Engineer: The target is a PH domain-containing protein from Sodaliphilus pleomorphus, possibly a single domain of it: MAYEFTASRVSGDGNAVFPDKLIITDEFVIYRKSRVIGYKETKIRLSSVGSVSVRQHLLFADIIIESKGGNVIVARGFSRGEAREIADLLEE

The starting binder is an antibody Fv: VH: QITLKESGPTLVKPTQTLTLTCTFSGFSPTTGLIVDSWIRQPPGKALEWLALILNSDETYNNPSLKSRLTVTKDTSKNQVVLTMTNMDPVDTATYYCARIIDEEDEAYWGQGTLVTVSS VL: DIQMTQSPSSLSTSVGDRVTITCRASQGIGNDLAWYQQKPGKAPKLLIYEASKLQSGVASRFSGSGSGTDFTFTISSLQPEDVATYFCQQLDPKNLTFGQGTKLEIK

The predicted pose of the binder on its target:
Amino acid sequence: MAYEFTASRVSGDGNAVFPDKLIITDEFVIYRKSRVIGYKETKIRLSSVGSVSVRQHLLFADIIIESKGGNVIVARGFSRGEAREIADLLEE
Amino acid sequence: QITLKESGPTLVKPTQTLTLTCTFSGFSPTTGLIVDSWIRQPPGKALEWLALILNSDETYNNPSLKSRLTVTKDTSKNQVVLTMTNMDPVDTATYYCARIIDEEDEAYWGQGTLVTVSS
Amino acid sequence: DIQMTQSPSSLSTSVGDRVTITCRASQGIGNDLAWYQQKPGKAPKLLIYEASKLQSGVASRFSGSGSGTDFTFTISSLQPEDVATYFCQQLDPKNLTFGQGTKLEIK
Repeated sequence: MAYEFTASRVSGDGNAVFPDKLIITDEFVIYRKSRVIGYKETKIRLSSVGSVSVRQHLLFADIIIESKGGNVIVARGFSRGEAREIADLLEE
Repeated sequence: QITLKESGPTLVKPTQTLTLTCTFSGFSPTTGLIVDSWIRQPPGKALEWLALILNSDETYNNPSLKSRLTVTKDTSKNQVVLTMTNMDPVDTATYYCARIIDEEDEAYWGQGTLVTVSS
Repeated sequence: DIQMTQSPSSLSTSVGDRVTITCRASQGIGNDLAWYQQKPGKAPKLLIYEASKLQSGVASRFSGSGSGTDFTFTISSLQPEDVATYFCQQLDPKNLTFGQGTKLEIK
């Protein structure tokens, strides 16, 4: 089973860009940052997730995922409800 | 000095299109998330959220009014514009713009402008 | 759509009294709730967000509590300058619904 969460888009290099996405599969959390053409992905294996924290703001939240090996995902622009749901999924 | 100023017509006839402009001044540049909203309040009644636009140009509209509302922005003029079609006397209200600087947990409101819709 | 229902719709009480206003969401909203104060002829002012976090510069007599569907706004000791209408608002960016308001007066 895979979950997909779509961030409110943060403007990149001044061009039209698709929103960033956070994808949770049975094995991975995948952060897909949109680019002018295509995207870049950061993958962390769920078994390698060291910590998950949520920094809440007035309307939106950031999700910070740190791997045991020191890789970090900082995912911005998710609703506060989505951020809580993502954190809950990653705590399993 | 941080200010938000709503401007546009104060009297509109039924069926006409309302265009309101919010002009922002005094804000420091930021790379964080900015949420600009339009809210209205009929005289003596509750606040009603209309629409918002993010600094990413993404918009969300109140579902009950979605087809009537368009929000755009002009970053070069520090302005956000609301267009609302097919005005009716029930749309008579004070219209506010507001800005949320999300990462600072700050909300700023304009003074509001009364728009009367009548023949 | 999530509806926000405030109670009471109006309240008249004395300086120094404790004031309690409630807000109920038709569905669970976690702690995604704000409280606003609106004085006559003025724009609303954000007092509380995240259900219980006081905005900078807001007097400590104001407080909020609750989560899920039931939320409470409290003024511990009413002051003359607190005469206003108070609104709750859910903080879902896709539908920022307000409650209908509670008018607070001093008798």

Where do they meet?

Analyst: Every structure and binding effect here is computed rather than measured. Numbering is sequential along each chain, and heavy or light marks an antibody residue.

The site centres on the target loop H57, L58, L59 and F60. Nonpolar residues from both antibody chains surround its hydrophobic side chains, while heavy D102 and D105 hydrogen-bond to its backbone. On one flank, CDR-H2 meets target S8 and R9. On the other, acidic light-chain residues face the target's helical R80 and R84.

Engineer: Round 1 pairs heavy D102→L with light N31→D. The heavy aspartate lies against target H57, L59 and F60 and bonds to the backbone of L58 through F60. The light asparagine hydrogen-bonds to target R80. What happens?

Analyst: A large predicted loss against the start, with no reliable bound arrangement. Leucine's side chain cannot accept hydrogen bonds, a plausible cause, but either edit could contribute.

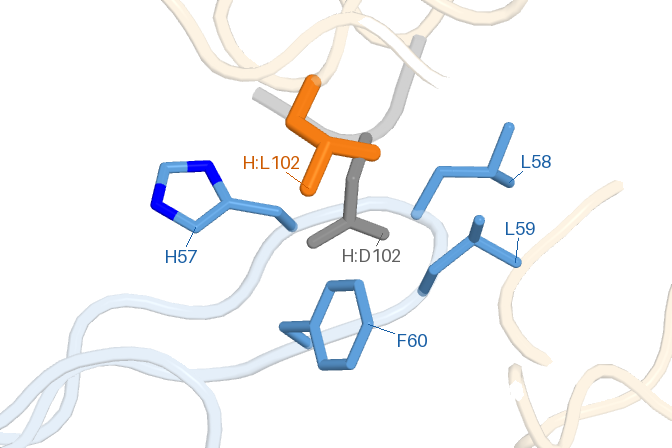
Heavy D102→L beside target H57 through F60, with the old side chain gray, the new one orange and target residues blue. Each close-up shows one of several predicted models, with close polar atoms joined by dashes; the discussion ignores those that don't recur across predictions.

Engineer: What about heavy D102→S alone, at those same backbone contacts?

Analyst: It ranks far lower than the start, and its placement is uncertain. Serine can hydrogen-bond but is shorter and neutral, so the loop probably needs aspartate's reach or charge. A carboxylate can accept bonds from several backbone NH groups at once.

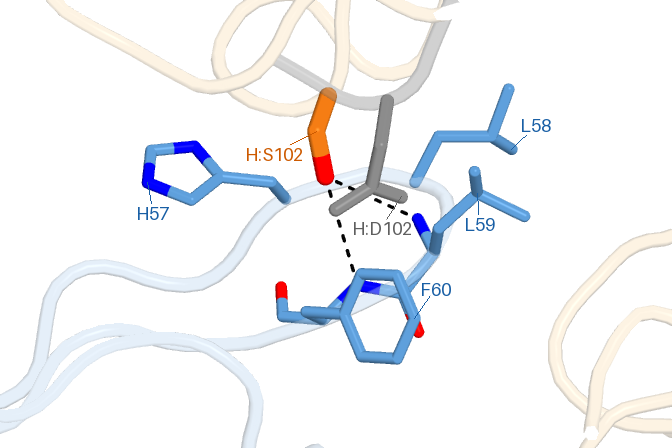
Heavy D102→S beside target H57 through F60.

Engineer: Heavy I100 rests against target L58 and L59. How does I100→L fare?

Analyst: Computed binding goes down, so the start remains the running best. No dependable complex emerges. The isomers are similarly hydrophobic, which suggests that where the side chain branches matters to the fit.

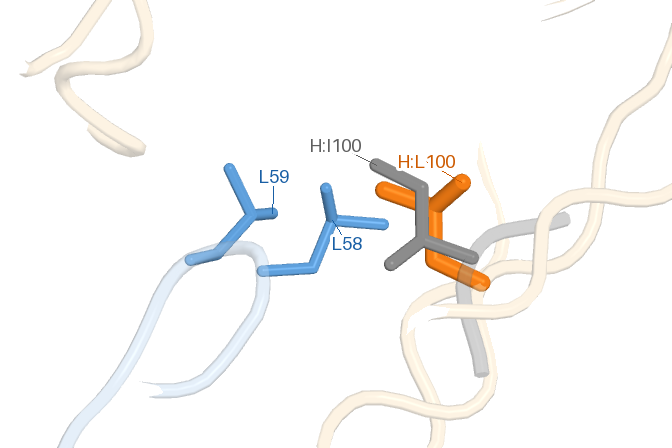
Heavy I100→L with target L58 and L59.

Engineer: Round 4 is heavy A107→I, at a CDR-H3 position with no consistent target contact.

Analyst: The prediction is essentially unchanged, and alanine stays. Isoleucine finds no lasting contact either.

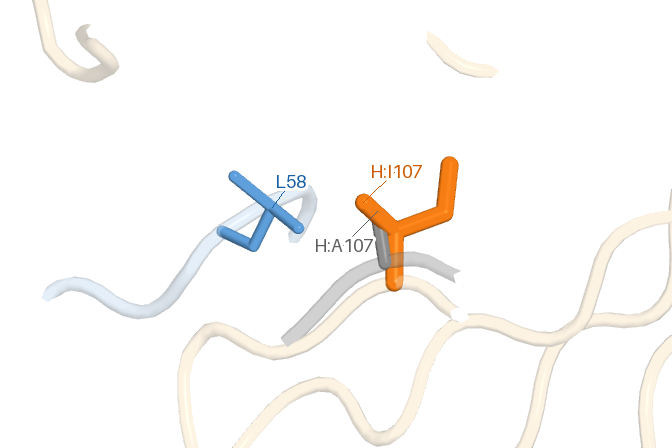
Heavy A107→I with target L58.

Engineer: In CDR-H1, heavy L33 touches target F60. What does L33→F do?

Analyst: It brings a predicted gain and becomes the running best. The ring keeps target F60 and also reaches S8, R9 and G77, probably filling the space between them better. Elsewhere, heavy N55 gains a hydrogen bond to the target V10 backbone, while light N31 and E50 switch from target R80 to Q56, giving up a salt bridge.

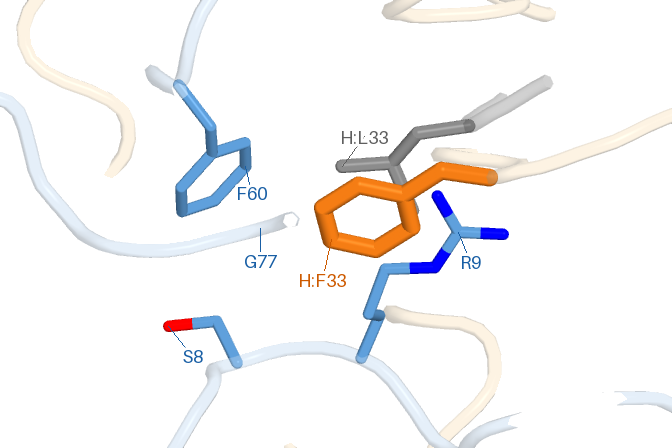
Heavy L33→F among target S8, R9, F60 and G77.

Engineer: Round 6 combines light D32→W and light L91→R. The aspartate forms a salt bridge with target R80. The leucine touches target L59 and bonds through its backbone to R80.

Analyst: The pair comes out far behind the running best in the prediction, without a trustworthy binding geometry. Removing an acid and adding bulk and positive charge beside an arginine is likely unfavorable, though the edits' effects cannot be separated.

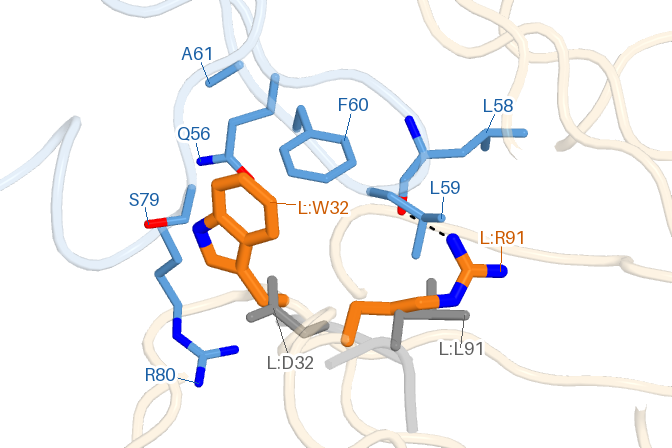
Light D32→W and L91→R with target residues including L59, F60 and R80.

Engineer: And heavy L54→N with heavy D102→W? The leucine contacts target F60, and the aspartate still holds that loop's backbone.

Analyst: This is expected to be a much weaker binder and is dropped. Its contacts cannot be assigned reliably. Asparagine presumably offers a poorer surface for target F60, while tryptophan puts a bulky ring where the carboxylate was.

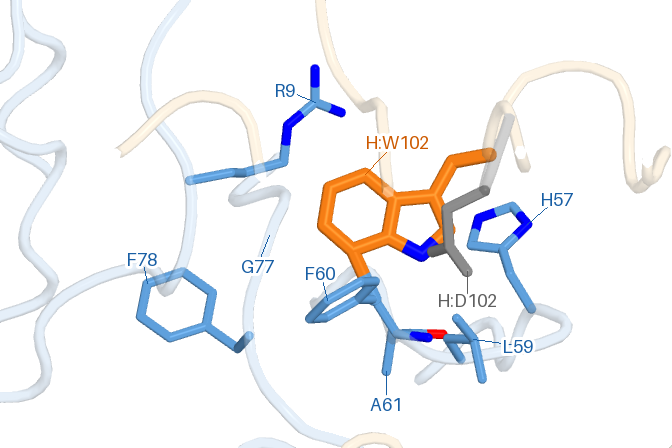
Heavy D102→W with target residues including H57, L59 and F60.

Engineer: Heavy S56 in CDR-H2 now only grazes target S8 and V10. How does S56→N compare?

Analyst: It ranks lower, so serine stays. Asparagine brushes target S8, R9 and V10, but hydrogen bonds disappear elsewhere: heavy N55 to target V10, light N31 to target Q56, and light L91 to target R80. The larger side chain may nudge the whole Fv.

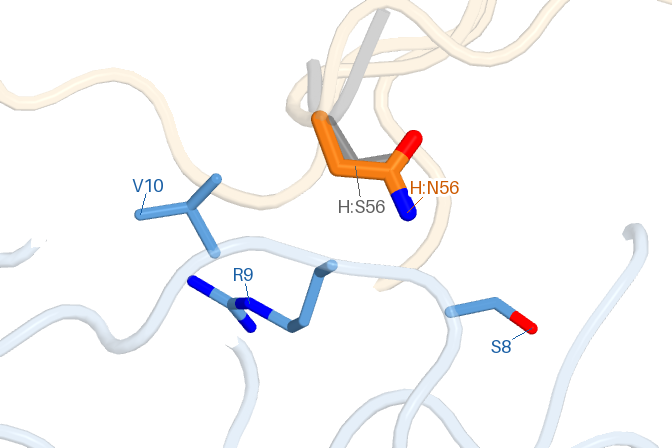
Heavy S56→N beside target S8, R9 and V10.

Engineer: Round 9 repeats heavy A107→I, now with heavy F33 present and the alanine just brushing target L58.

Analyst: Computed binding goes up, and the edit joins the running best. Isoleucine also only brushes target L58, so the contacts do not explain the gain. Its neutral showing earlier suggests that the effect depends on the surrounding design.

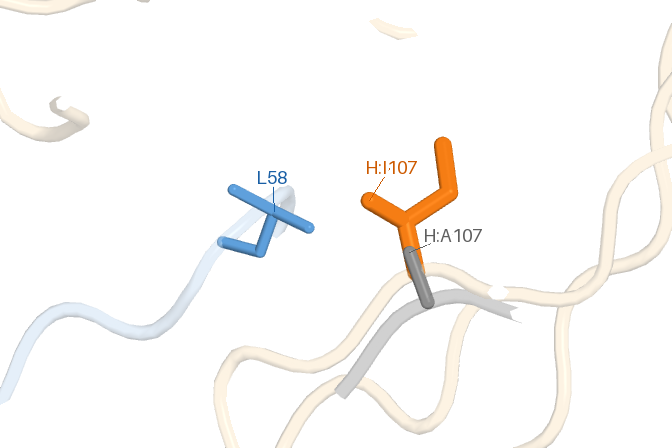
Heavy A107→I near target L58.

Engineer: What about heavy G32→E with heavy F33→V? The glycine skims target R9, and the ring contacts target S8, R9, F60 and G77.

Analyst: A predicted loss, and neither is kept. Glutamate merely skims target R9, with no salt bridge. Valine retains target R9 and F60 but misses S8 and G77. Its shorter reach may be responsible, although the glutamate's share is unknown.

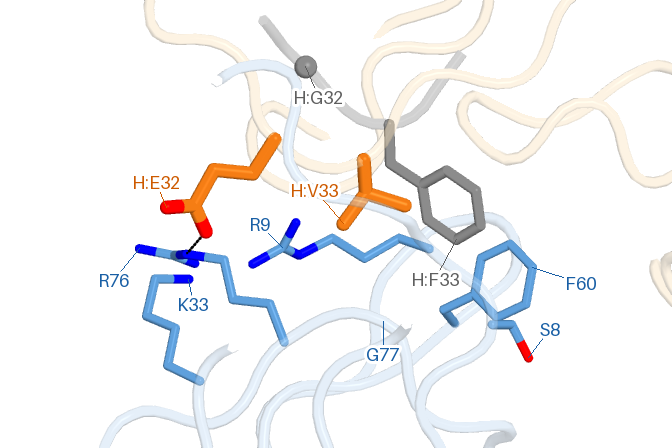
Heavy F33→V and G32→E with target residues including S8, R9, F60 and G77.

Engineer: Round 11 makes heavy N55→D and light G30→Y. The asparagine touches target R9 and bonds to the V10 backbone. The glycine has no regular partner.

Analyst: The pair comes out ahead in the prediction, and both carry forward. Heavy D55 keeps those contacts and also rests against target V10, while light Y30 lies against target R84. Negative charge near one arginine and an aromatic ring against another could both help, but neither edit is tested alone.

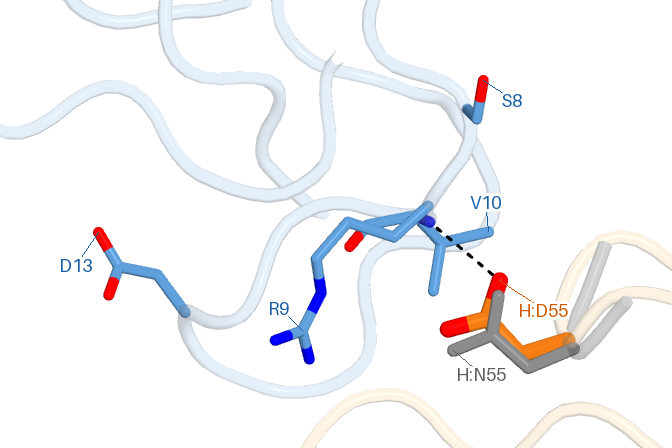
Heavy N55→D with target S8, R9, V10 and D13.

Engineer: Then come heavy D55→F and light D32→R. The heavy aspartate contacts target R9 and V10, and the light one forms salt bridges with target R80 and R84.

Analyst: Computed binding falls sharply, so both aspartates stay. The model cannot place this variant with confidence. An arginine would probably repel the target's arginines, and phenylalanine removes a polar partner on the other flank. Either could hurt.

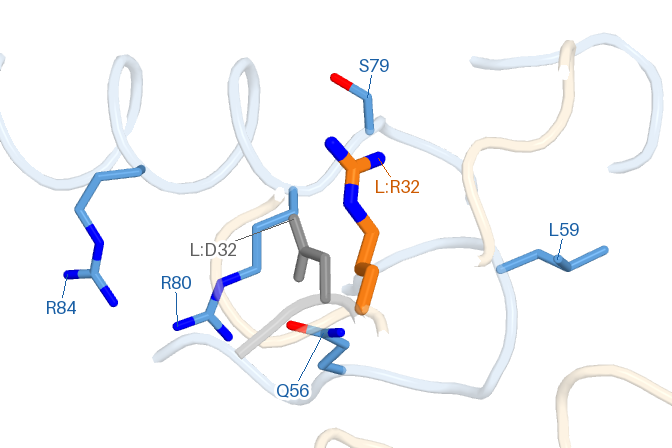
Light D32→R with target residues including Q56, R80 and R84.

Engineer: Heavy F33→L restores the starting residue where the ring spans target S8, R9, F60 and G77. What follows?

Analyst: A large predicted loss, so phenylalanine stays. Leucine reaches only target R9 and F60, and heavy D55 loses its hold on target V10. New contacts from heavy T31, V35 and S56 do not compensate. This single edit supports the idea that the ring both fills space and helps seat CDR-H2.

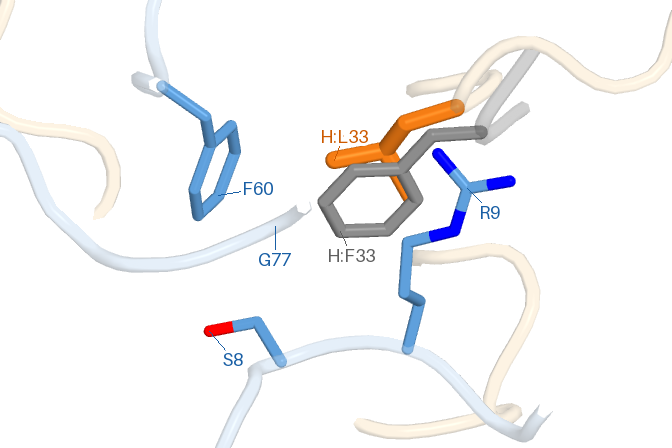
Heavy F33→L among target S8, R9, F60 and G77.

Engineer: Heavy E103 forms a salt bridge with target R9 and touches H57, but sits near the like-charged target D62. What does E103→D change?

Analyst: It ranks about level, and glutamate stays. Aspartate keeps both contacts without the close approach to target D62, and light N31 gains a hydrogen bond to target R84. That apparent repulsion may therefore cost little.

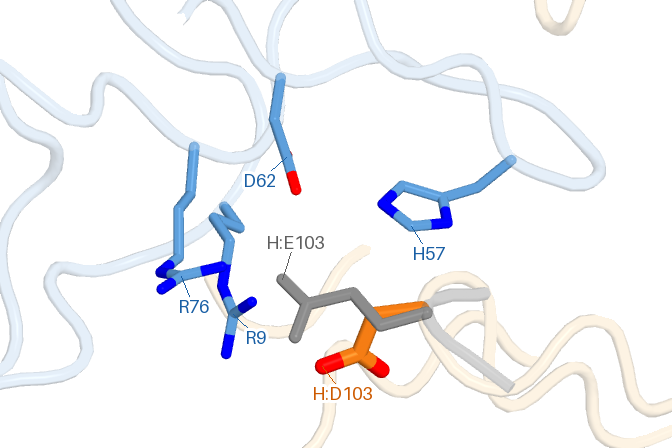
Heavy E103→D with target R9, H57, D62 and R76.

Engineer: Round 15 pairs heavy D102→L with light L96→I. The aspartate bonds to the backbone of target L58 through F60, while the light leucine hardly reaches target L59.

Analyst: It ranks far lower and is discarded, with no convincing bound structure. The light edit's effect is not isolated, but every design lacking heavy D102 has fared badly, which points to those backbone bonds.

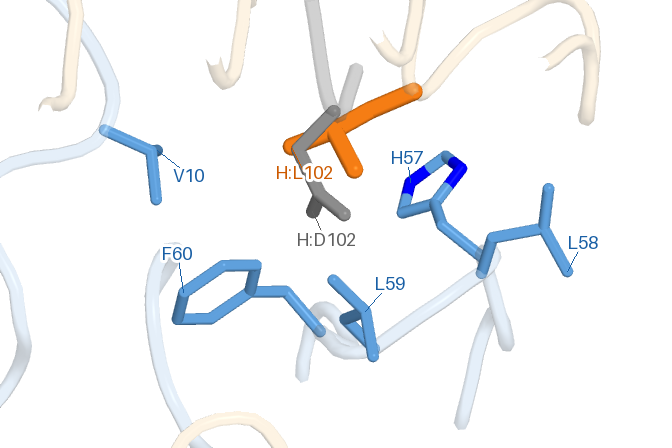
Heavy D102→L with target V10 and H57 through F60.

Engineer: Heavy I34 in CDR-H1 has no persistent target contact. How does I34→Y do?

Analyst: It is expected to be a weaker binder and is not kept. Tyrosine also stays off the target, but heavy F33 loses target G77, and light N31 moves from target Q56 to R80. Heavy V35 gains contact with target F60, and heavy D102 adds a backbone bond to target L58. The extra bulk may act indirectly by shifting CDR-H1.

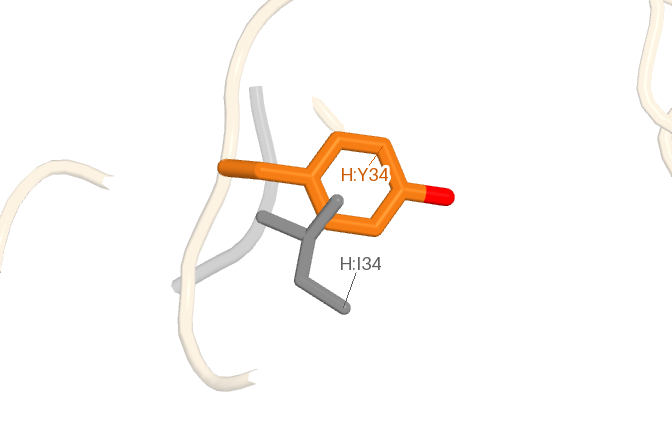
Heavy I34→Y, with no target residue close enough to be drawn.

Engineer: Which design is best overall?

Analyst: The one from round 11, carrying heavy L33→F, N55→D and A107→I with light G30→Y. It ranks far higher than the start and has a confidently predicted interface.

Its sequence is: VH: QITLKESGPTLVKPTQTLTLTCTFSGFSPTTGFIVDSWIRQPPGKALEWLALILDSDETYNNPSLKSRLTVTKDTSKNQVVLTMTNMDPVDTATYYCARIIDEEDEIYWGQGTLVTVSS VL: DIQMTQSPSSLSTSVGDRVTITCRASQGIYNDLAWYQQKPGKAPKLLIYEASKLQSGVASRFSGSGSGTDFTFTISSLQPEDVATYFCQQLDPKNLTFGQGTKLEIK

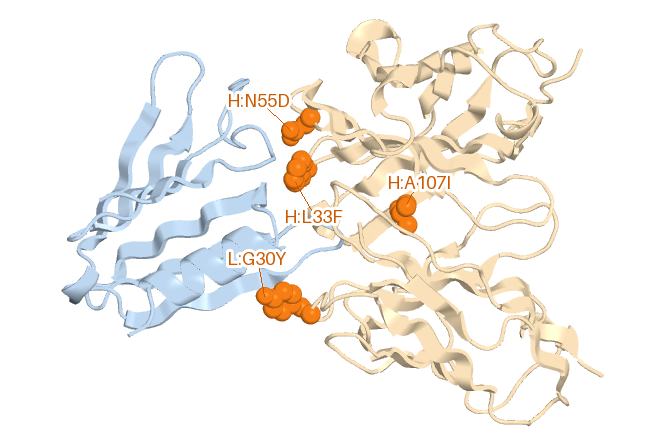
The whole final complex, with the target pale blue, the binder pale orange and side chains that differ from the start as orange spheres.

Engineer: What does this target want from a binder?

Analyst: The predictions favor holding the target's L58 to F60 loop by both backbone and side chains. That means aspartate at heavy 102, supported by heavy D105, with isoleucine at heavy 100. Heavy L54 and light L46, Y49, L91 and P93 complete the hydrophobic surround, though none is varied alone. Phenylalanine at heavy 33 links target F60 to S8, R9 and G77.

On the flanks, they favor acids near the target's arginines: light D32 at R80 and R84, and either acid at heavy 103 for R9. Heavy D55 and light Y30 are favored as a pair, and heavy I107 helps with heavy F33 present, for unclear reasons.

They argue against replacing heavy D102, shrinking heavy F33, or putting leucine at heavy 100, asparagine at heavy 56 or tyrosine at heavy 34. Judging from paired edits, bulky or positive replacements for light D32 are also best avoided.